# Editing a nanobody against FliS

The target is the flagellar biosynthesis protein FliS from Rhodobacterales, possibly a single domain of it. The site spans several helices and an adjoining loop.

Target sequence: MRDKPMNELSPQMIYKRTQATAVPELNDVHDLIYVTLKELHRSLAVLNEKPTFGSDVHNNHSSRALTALYVLQVSLDFDRGGEIATNLFKLYEYCRSQLVGLSTRDESADISTSLTIITELLDAWKRIK

Starting nanobody (VHH, 123 residues): QVQLQESGGGLVQPGGSLRLSCAASGDNLDKYFFGWYRQAPGHQRELVAVKLAESITDYTESVKGRFTISRDNARKMVYLQMNSLKPEDTAVYYCNALSMGSLVRGGESDDYWGQGTQVTVSS

The two are predicted to dock like this:
Amino acid sequence: MRDKPMNELSPQMIYKRTQATAVPELNDVHDLIYVTLKELHRSLAVLNEKPTFGSDVHNNHSSRALTALYVLQVSLDFDRGGEIATNLFKLYEYCRSQLVGLSTRDESADISTSLTIITELLDAWKRIK
Amino acid sequence: QVQLQESGGGLVQPGGSLRLSCAASGDNLDKYFFGWYRQAPGHQRELVAVKLAESITDYTESVKGRFTISRDNARKMVYLQMNSLKPEDTAVYYCNALSMGSLVRGGESDDYWGQGTQVTVSS
Repeated sequence: MRDKPMNELSPQMIYKRTQATAVPELNDVHDLIYVTLKELHRSLAVLNEKPTFGSDVHNNHSSRALTALYVLQVSLDFDRGGEIATNLFKLYEYCRSQLVGLSTRDESADISTSLTIITELLDAWKRIK
Repeated sequence: QVQLQESGGGLVQPGGSLRLSCAASGDNLDKYFFGWYRQAPGHQRELVAVKLAESITDYTESVKGRFTISRDNARKMVYLQMNSLKPEDTAVYYCNALSMGSLVRGGESDDYWGQGTQVTVSS
């Protein structure tokens, strides 16, 4: 069993540690990012329909969305990606802040913009084949 | 492999406009983010603009509102429209293709550059 700090783990290992159930091995980090964006998009779409606060649907998708954002943010390579990686981190941080707002009953929280951002990023990553 | 060729540079007066073009060729162009960088004499190369998705673009602060990056996938072209040019915009401008894997730890990294095109804004 490996007890390494999260910042020393590969993105694939971080993804595995954050999942509630066992997941298939993801050998390609492009597939990892694509799957993570797809899960984030799905949960944002559900949350954008404004499920009842405190319901299982709300809580489950809020938790899934925050976990996906965590994986996306810790997976960034700032050395090779430079300012582009920094800009992506800021986009993810915006999405995270809106999800936190939703979880604390901030009526100004805006999931629709986050859904739009993630939809476009998912489409860009979907073309990797 | 990706090859990039810039064009459209030249001499322009302050306040003028130029449109830079970048012709891209090669395999799997969809797996890259395309952007423009510039390098003035004695300075490090800096990001000017990048297109992350259809409606998601980023610009360095000094060019916001004046420069616009766009991409024509059918023609395999990337453009930089430069308006309200200033003497400090004088630089060699480079087209860049950065693989999406370069943004992810453990991803396969590809980074391609054109030869550059000179933009000179006379002061």

Numbering runs sequentially along each chain, without an antibody scheme. All structures here are modeled, so every binding effect is a prediction, not a measurement.

At the start, the binder's CDR2 lies against target Ile84, Asn87, Leu91, Ile117, Glu120 and Leu121. Its CDR3 reaches from target Trp125 and Ile128 to the loop carrying Asp77, Arg80 and Gly81. This design is the first running best, and all edits are to the binder.

## Mutant 1: A53M, L103F, R105S

The way I see it, this trio is a large predicted loss for binding. Binder Ala53 originally rests against target Glu120, Leu103 covers target Gly81, Ile84 and Ala85, and Arg105 hydrogen-bonds to the target backbone at Leu9, Val74 and Ser75. The mutant cannot be placed reliably, so its contacts are unknown and no single edit can be blamed.

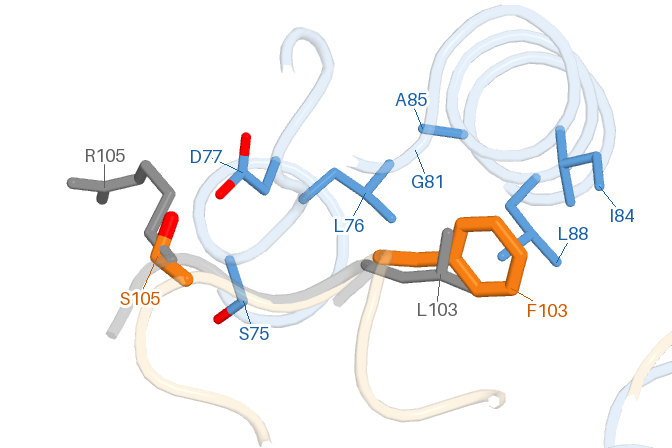
R105S and L103F near target Ser75, Asp77 and Ile84, with old side chains gray, new ones orange and target residues blue. Here and below, any dashes link polar atoms that lie close in one sampled model; some don't hold up in repeat predictions, and the text doesn't count them.

## Mutant 2: D58T, L103G

Summary for D58T and L103G: a predicted setback. Binder Thr58 preserves the hydrogen bond to target Asn87. Gly103 keeps the backbone bond to target Asp77 but has no side chain to cover Gly81, Ile84 and Ala85. That lost packing is the likelier cost, even though binder Phe33 now reaches target Ile84 and Leu88.

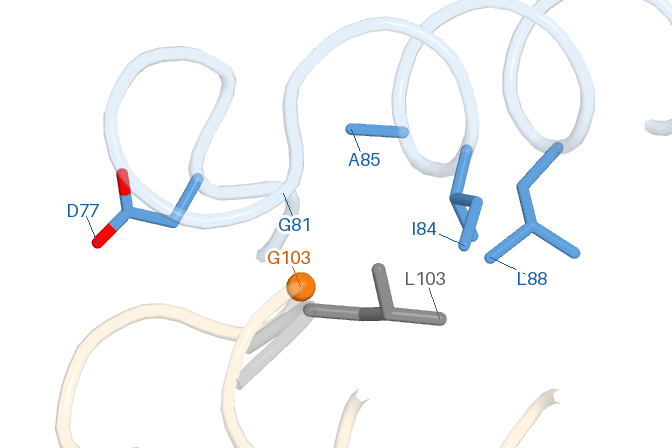
L103G beside target Gly81, Ile84 and Ala85.

## Mutant 3: D30L, L103F, S109T

Predicted binding to the target after these edits: sharply reduced. In the running best, binder Asp30 touches target Arg127 and Ser109 touches target Arg80. No trustworthy complex emerges for the mutant. Removing an acid beside an arginine could hurt, but L103F, shared with mutant 1, is also a suspect.

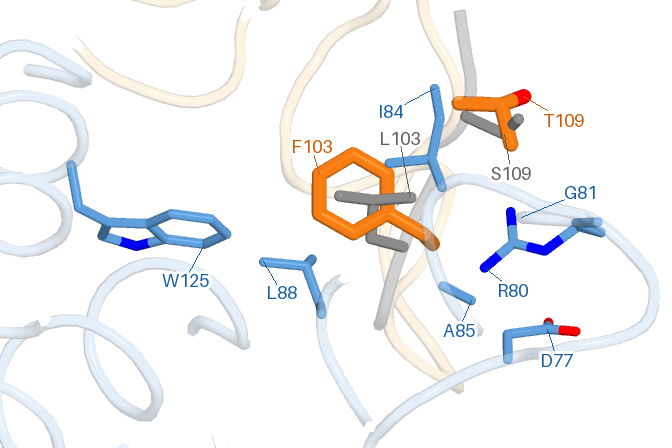
L103F and S109T with target Arg80, Gly81 and Ile84.

## Mutant 4: S55N, M100K

Status of S55N and M100K: predicted affinity improved over the running best. Binder Asn55 retains serine's hydrogen bonds to target Glu120 and adds packing against it. Lys100 lies along target Trp125 and Ile128, as methionine does, and adds a hydrogen bond to the Ala124 backbone. Lysine plausibly suits this spot by pairing a greasy stem with a polar tip. Either edit may be responsible, and both enter the new running best.

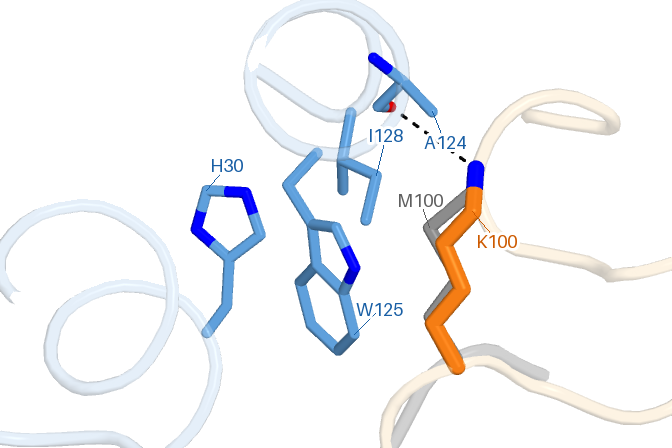
M100K beside target Ala124, Trp125 and Ile128.

## Mutant 5: S102D, S109H

The way I see it, this pair is a predicted loss for binding. Binder Ser102 only grazes the target loop, whereas Asp102 forms a salt bridge with target Arg80. His109 leans on that arginine as serine does. The contacts do not explain the drop, though an exposed salt bridge often returns little after the cost of shedding water.

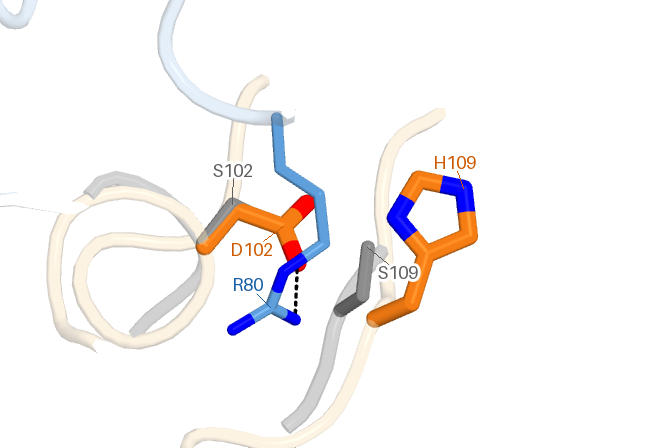
S102D and S109H around target Arg80.

## Mutant 6: L98G, R105K

Summary for L98G and R105K: a predicted setback. Binder Gly98 gives up leucine's contact with target Ile84. Lys105 keeps the bonds to the target backbone at Val74 and Ser75, losing Pro11 but settling against Ser75 and Leu76. Since lysine largely fills arginine's role, I suspect the missing side chain at 98.

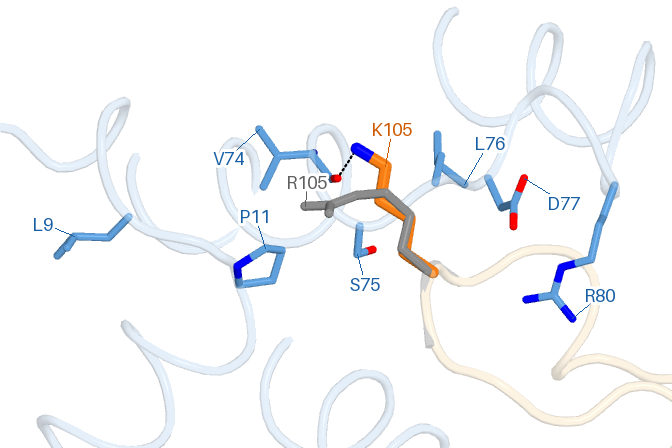
R105K near target Pro11, Val74, Ser75 and Leu76.

## Mutant 7: V50S, L103F, G107Q

Predicted binding to the target after these edits: greatly reduced. Binder Ser50 still meets target Ile84, Phe103 keeps leucine's contacts and adds target Leu88, and Gln107 retains the backbone bond to target Arg80 while reaching Val29. The contacts give no clear cause. A polar group beside Ile84 or strain in CDR3 could contribute.

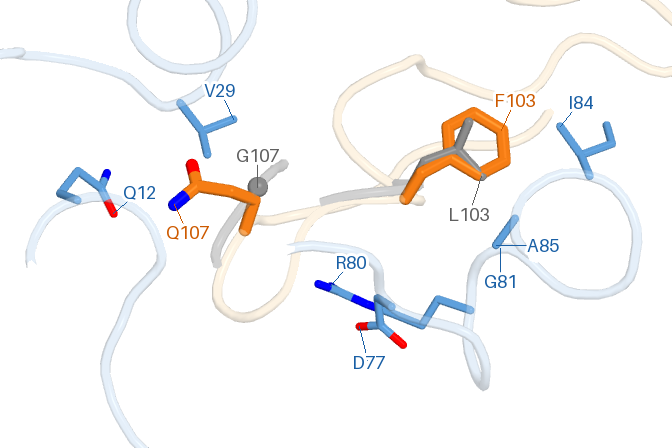
L103F and G107Q with target Val29, Arg80 and Ile84.

## Mutant 8: K31R, L103D, R105F

Status of this trio: predicted affinity greatly diminished versus the running best. Binder Lys31 touches target Ile128 beforehand, and the mutant's placement is too uncertain to interpret. Chemically, Asp103 would bring charge to a nonpolar patch, and Phe105 has no side-chain donor for the target backbone at Val74.

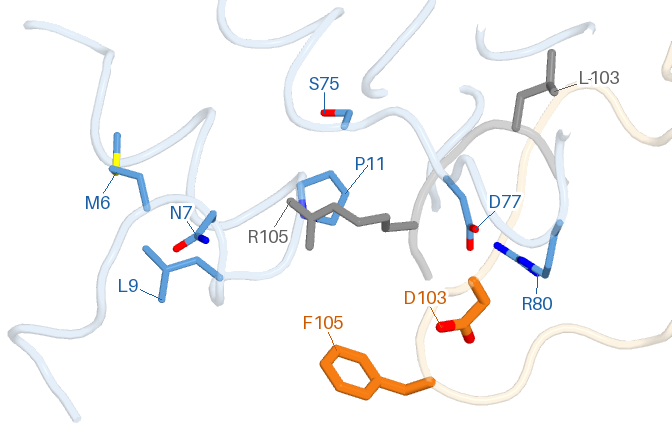
R105F and L103D, overlaid on the earlier design's pose, near target Pro11, Ser75 and Asp77.

## Mutant 9: A53N, V104K

The way I see it, this pair is a large predicted loss for binding. Binder Val104 normally nestles against target Val29 and Ile33, an unwelcoming place for lysine's charge. Asn53 also enlarges the small residue beside target Glu120. Without a dependable model of the complex, both explanations remain guesses.

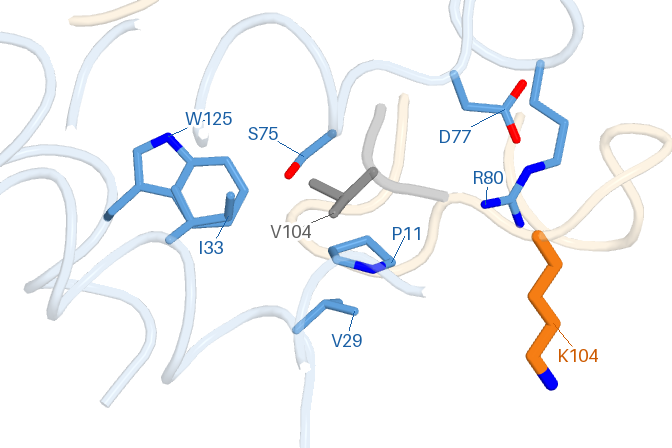
V104K, overlaid on the earlier design's pose, near target Val29 and Ile33.

## Mutant 10: L52I, S109R

Summary for L52I and S109R: a neutral change in predicted binding. Binder Ile52, like leucine, only skims target Asn87, Leu88 and their neighbors. Arg109 rests against target Arg80 as serine does, with no evident penalty for the like charges. Neither edit is kept.

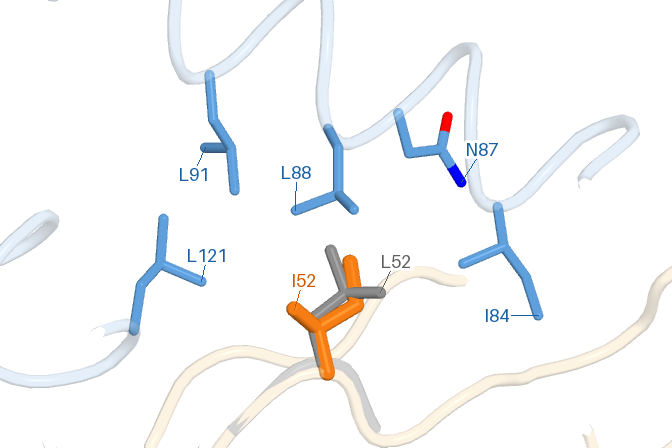
L52I facing target Asn87, Leu88 and Leu121.

## Mutant 11: S102F, G107I

Predicted binding to the target after S102F and G107I: sharply reduced. In the running best, binder Ser102 hovers by the target loop and Gly107 bonds to target Arg80 through its backbone. The mutant finds no convincing placement. Bulk at these positions may disturb CDR3, particularly if it needs glycine's backbone freedom.

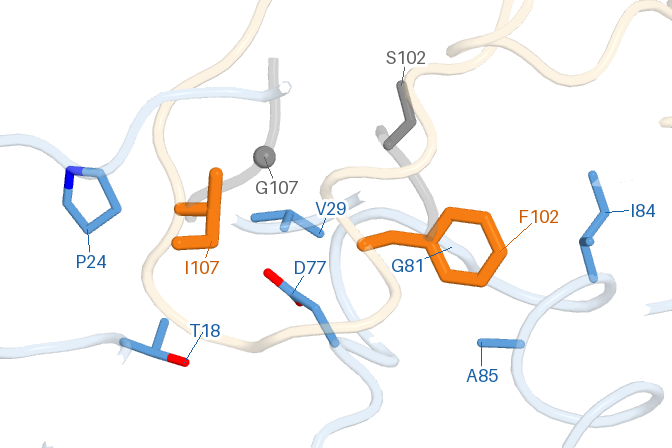
S102F and G107I with target Val29, Asp77 and Ile84.

## Mutant 12: A53Y, S102W, G107M

Status of this trio: predicted affinity far below the running best. Large side chains replace small binder residues beside target Glu120 and Arg80, and the binding geometry becomes unreliable. Crowding is a reasonable inference, consistent with the earlier enlargements at 53, 102 and 107, though none is tested alone.

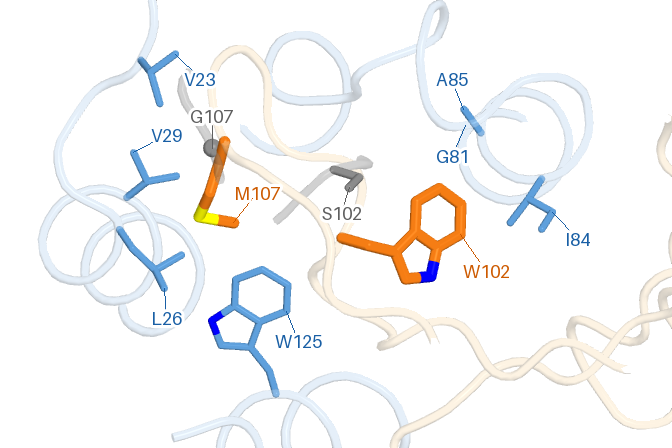
S102W and G107M with target Val29, Ile84 and Trp125.

## Mutant 13: L52I, L98K

The way I see it, this pair is a predicted non-event for binding. Binder Ile52 again makes only glancing contact. Lys98 keeps leucine's contact with target Ile84, reaches Gly81 and hydrogen-bonds to the Arg80 backbone. Alongside mutant 6, this suggests that 98 needs a carbon chain but can tolerate a charged tip. The running best stands.

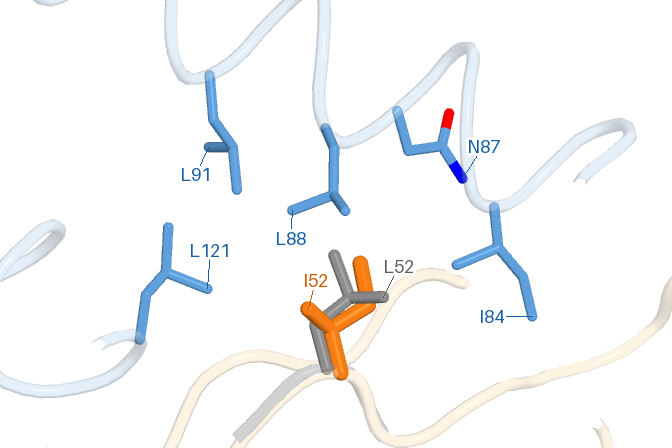
L52I near target Ile84, Asn87 and Leu88.

## Mutant 14: S102D, L103F

Summary for S102D and L103F: a large predicted setback. This time binder Asp102 merely brushes target Arg80, without a salt bridge. Phe103 reproduces leucine's contacts, while binder Ser109 slips off Arg80. These small shifts hardly explain the result, but every mutant carrying Phe103 fares very poorly, so the ring may fit badly here.

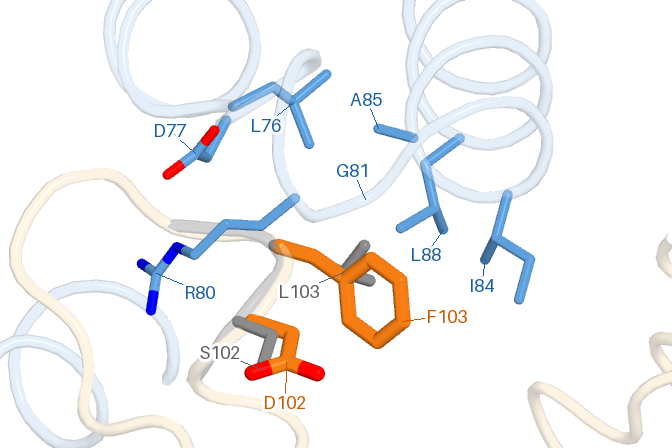
L103F and S102D with target Asp77, Arg80 and Ile84.

## Mutant 15: L52F, G101L, R105K

Predicted binding to the target after these edits: improved. Binder Phe52 turns leucine's glancing approach into packing against target Ile84, Asn87, Leu88 and Leu91. Leu101 covers target His30 and Trp125, where glycine offers almost nothing. Lys105 preserves the bonds to the target backbone at Val74 and Ser75. Binder Ile56 loses target Leu121, but the newly filled space probably outweighs that. The edits share the credit and all pass into the new running best.

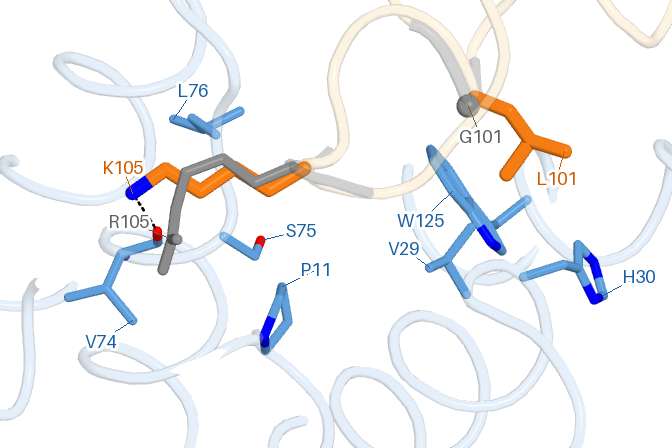
R105K and G101L with target His30, Val74, Ser75 and Trp125.

## Mutant 16: N28L, G106L, S109K

Status of this trio: predicted affinity diminished versus the running best. Binder Leu28 loses asparagine's hydrogen bond to the backbone of target Ile128. Leu106, like glycine, scarcely reaches the target, and Lys109 makes firmer contact with target Arg80. The lost bond is a plausible cause, as is replacing a flexible glycine.

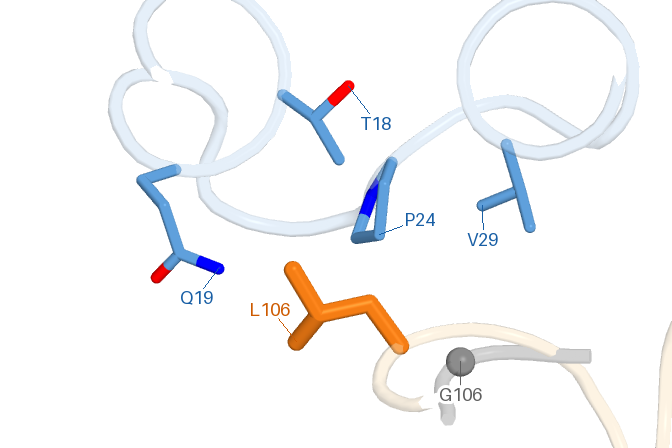
G106L near target Pro24 and Val29.

## Mutant 17: N55R, K100F, L101G

The way I see it, this trio is a large predicted loss for binding. Binder Arg55 gains a salt bridge with target Glu120, but Phe100 loses the bond to the target Ala124 backbone. Gly101 abandons target His30 and Trp125, bonding instead to Arg80 through its backbone. The new charge pair apparently cannot offset these losses, or is itself a poor fit.

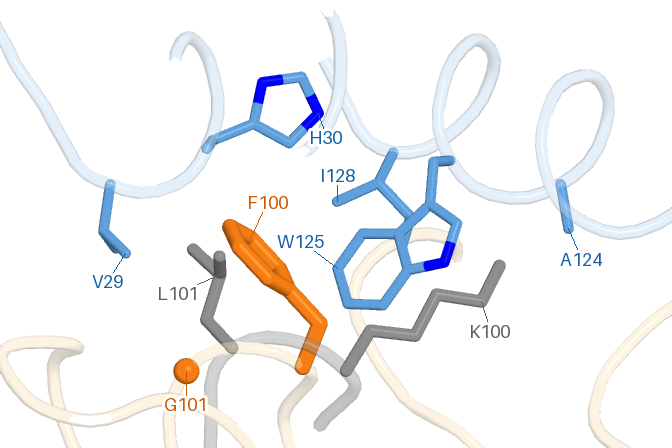
K100F and L101G beside target His30, Ala124 and Trp125.

## Mutant 18: V50I, S109N

Summary for V50I and S109N: a neutral change in predicted binding. Binder Ile50 meets target Ile84 just as valine does, preserving a nonpolar pairing. Asn109 sits closer against target Arg80 than serine, without apparent benefit. Neither edit is carried forward.

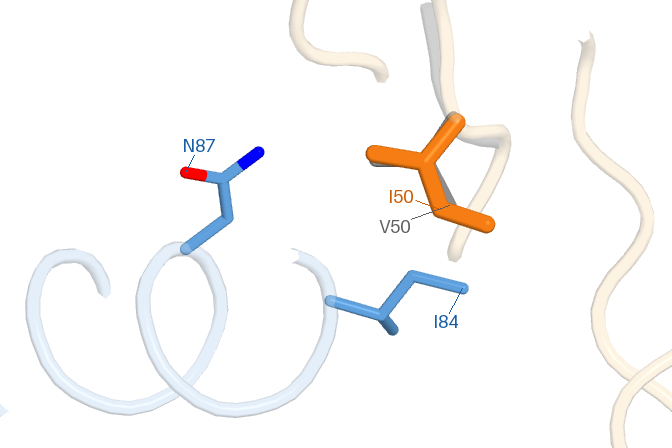
V50I beside target Ile84 and Asn87.

## What this target wants

The overall best is mutant 15, carrying L52F, S55N, M100K, G101L and R105K. It is predicted to bind far better than the start, with a confidently modeled interface.

Final sequence: QVQLQESGGGLVQPGGSLRLSCAASGDNLDKYFFGWYRQAPGHQRELVAVKFAENITDYTESVKGRFTISRDNARKMVYLQMNSLKPEDTAVYYCNALSKLSLVKGGESDDYWGQGTQVTVSS

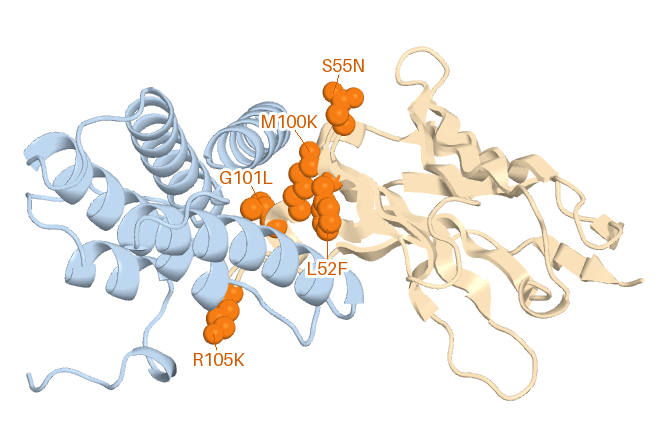
The final complex, with the target pale blue, the binder pale orange and side chains that differ from the start as orange spheres.

The predictions favor nonpolar coverage of the target's helices, though the grouped edits leave individual roles inferred. Binder Val50, Phe52, Leu98 and Leu103 surround target Ile84, with an aromatic ring favored at 52 and leucine at 103. Binder Ile56 meets target Leu91 and Ile117, Leu101 covers His30 and Trp125, and Val104 sits against Val29 and Ile33.

They also favor hydrogen-bond donors aimed at the target backbone: binder Asn28 at Ile128, Lys100 at Ala124, and lysine or arginine at 105 for Val74. Binder Asn55 and Asp58 supply polar partners for target Glu120 and Asn87, while the CDR3 backbone holds target Ser75, Asp77 and Arg80. Binder position 109 tolerates arginine or asparagine but offers no gain.

The predictions argue against enlarging binder Ala53, Ser102 or Gly107, replacing Leu103, putting charge at 104, or trimming 98 or 101 to glycine. Mutants with new salt bridges to target Arg80 or Glu120 show no modeled advantage, so close packing and preserved backbone bonds look like the better priorities.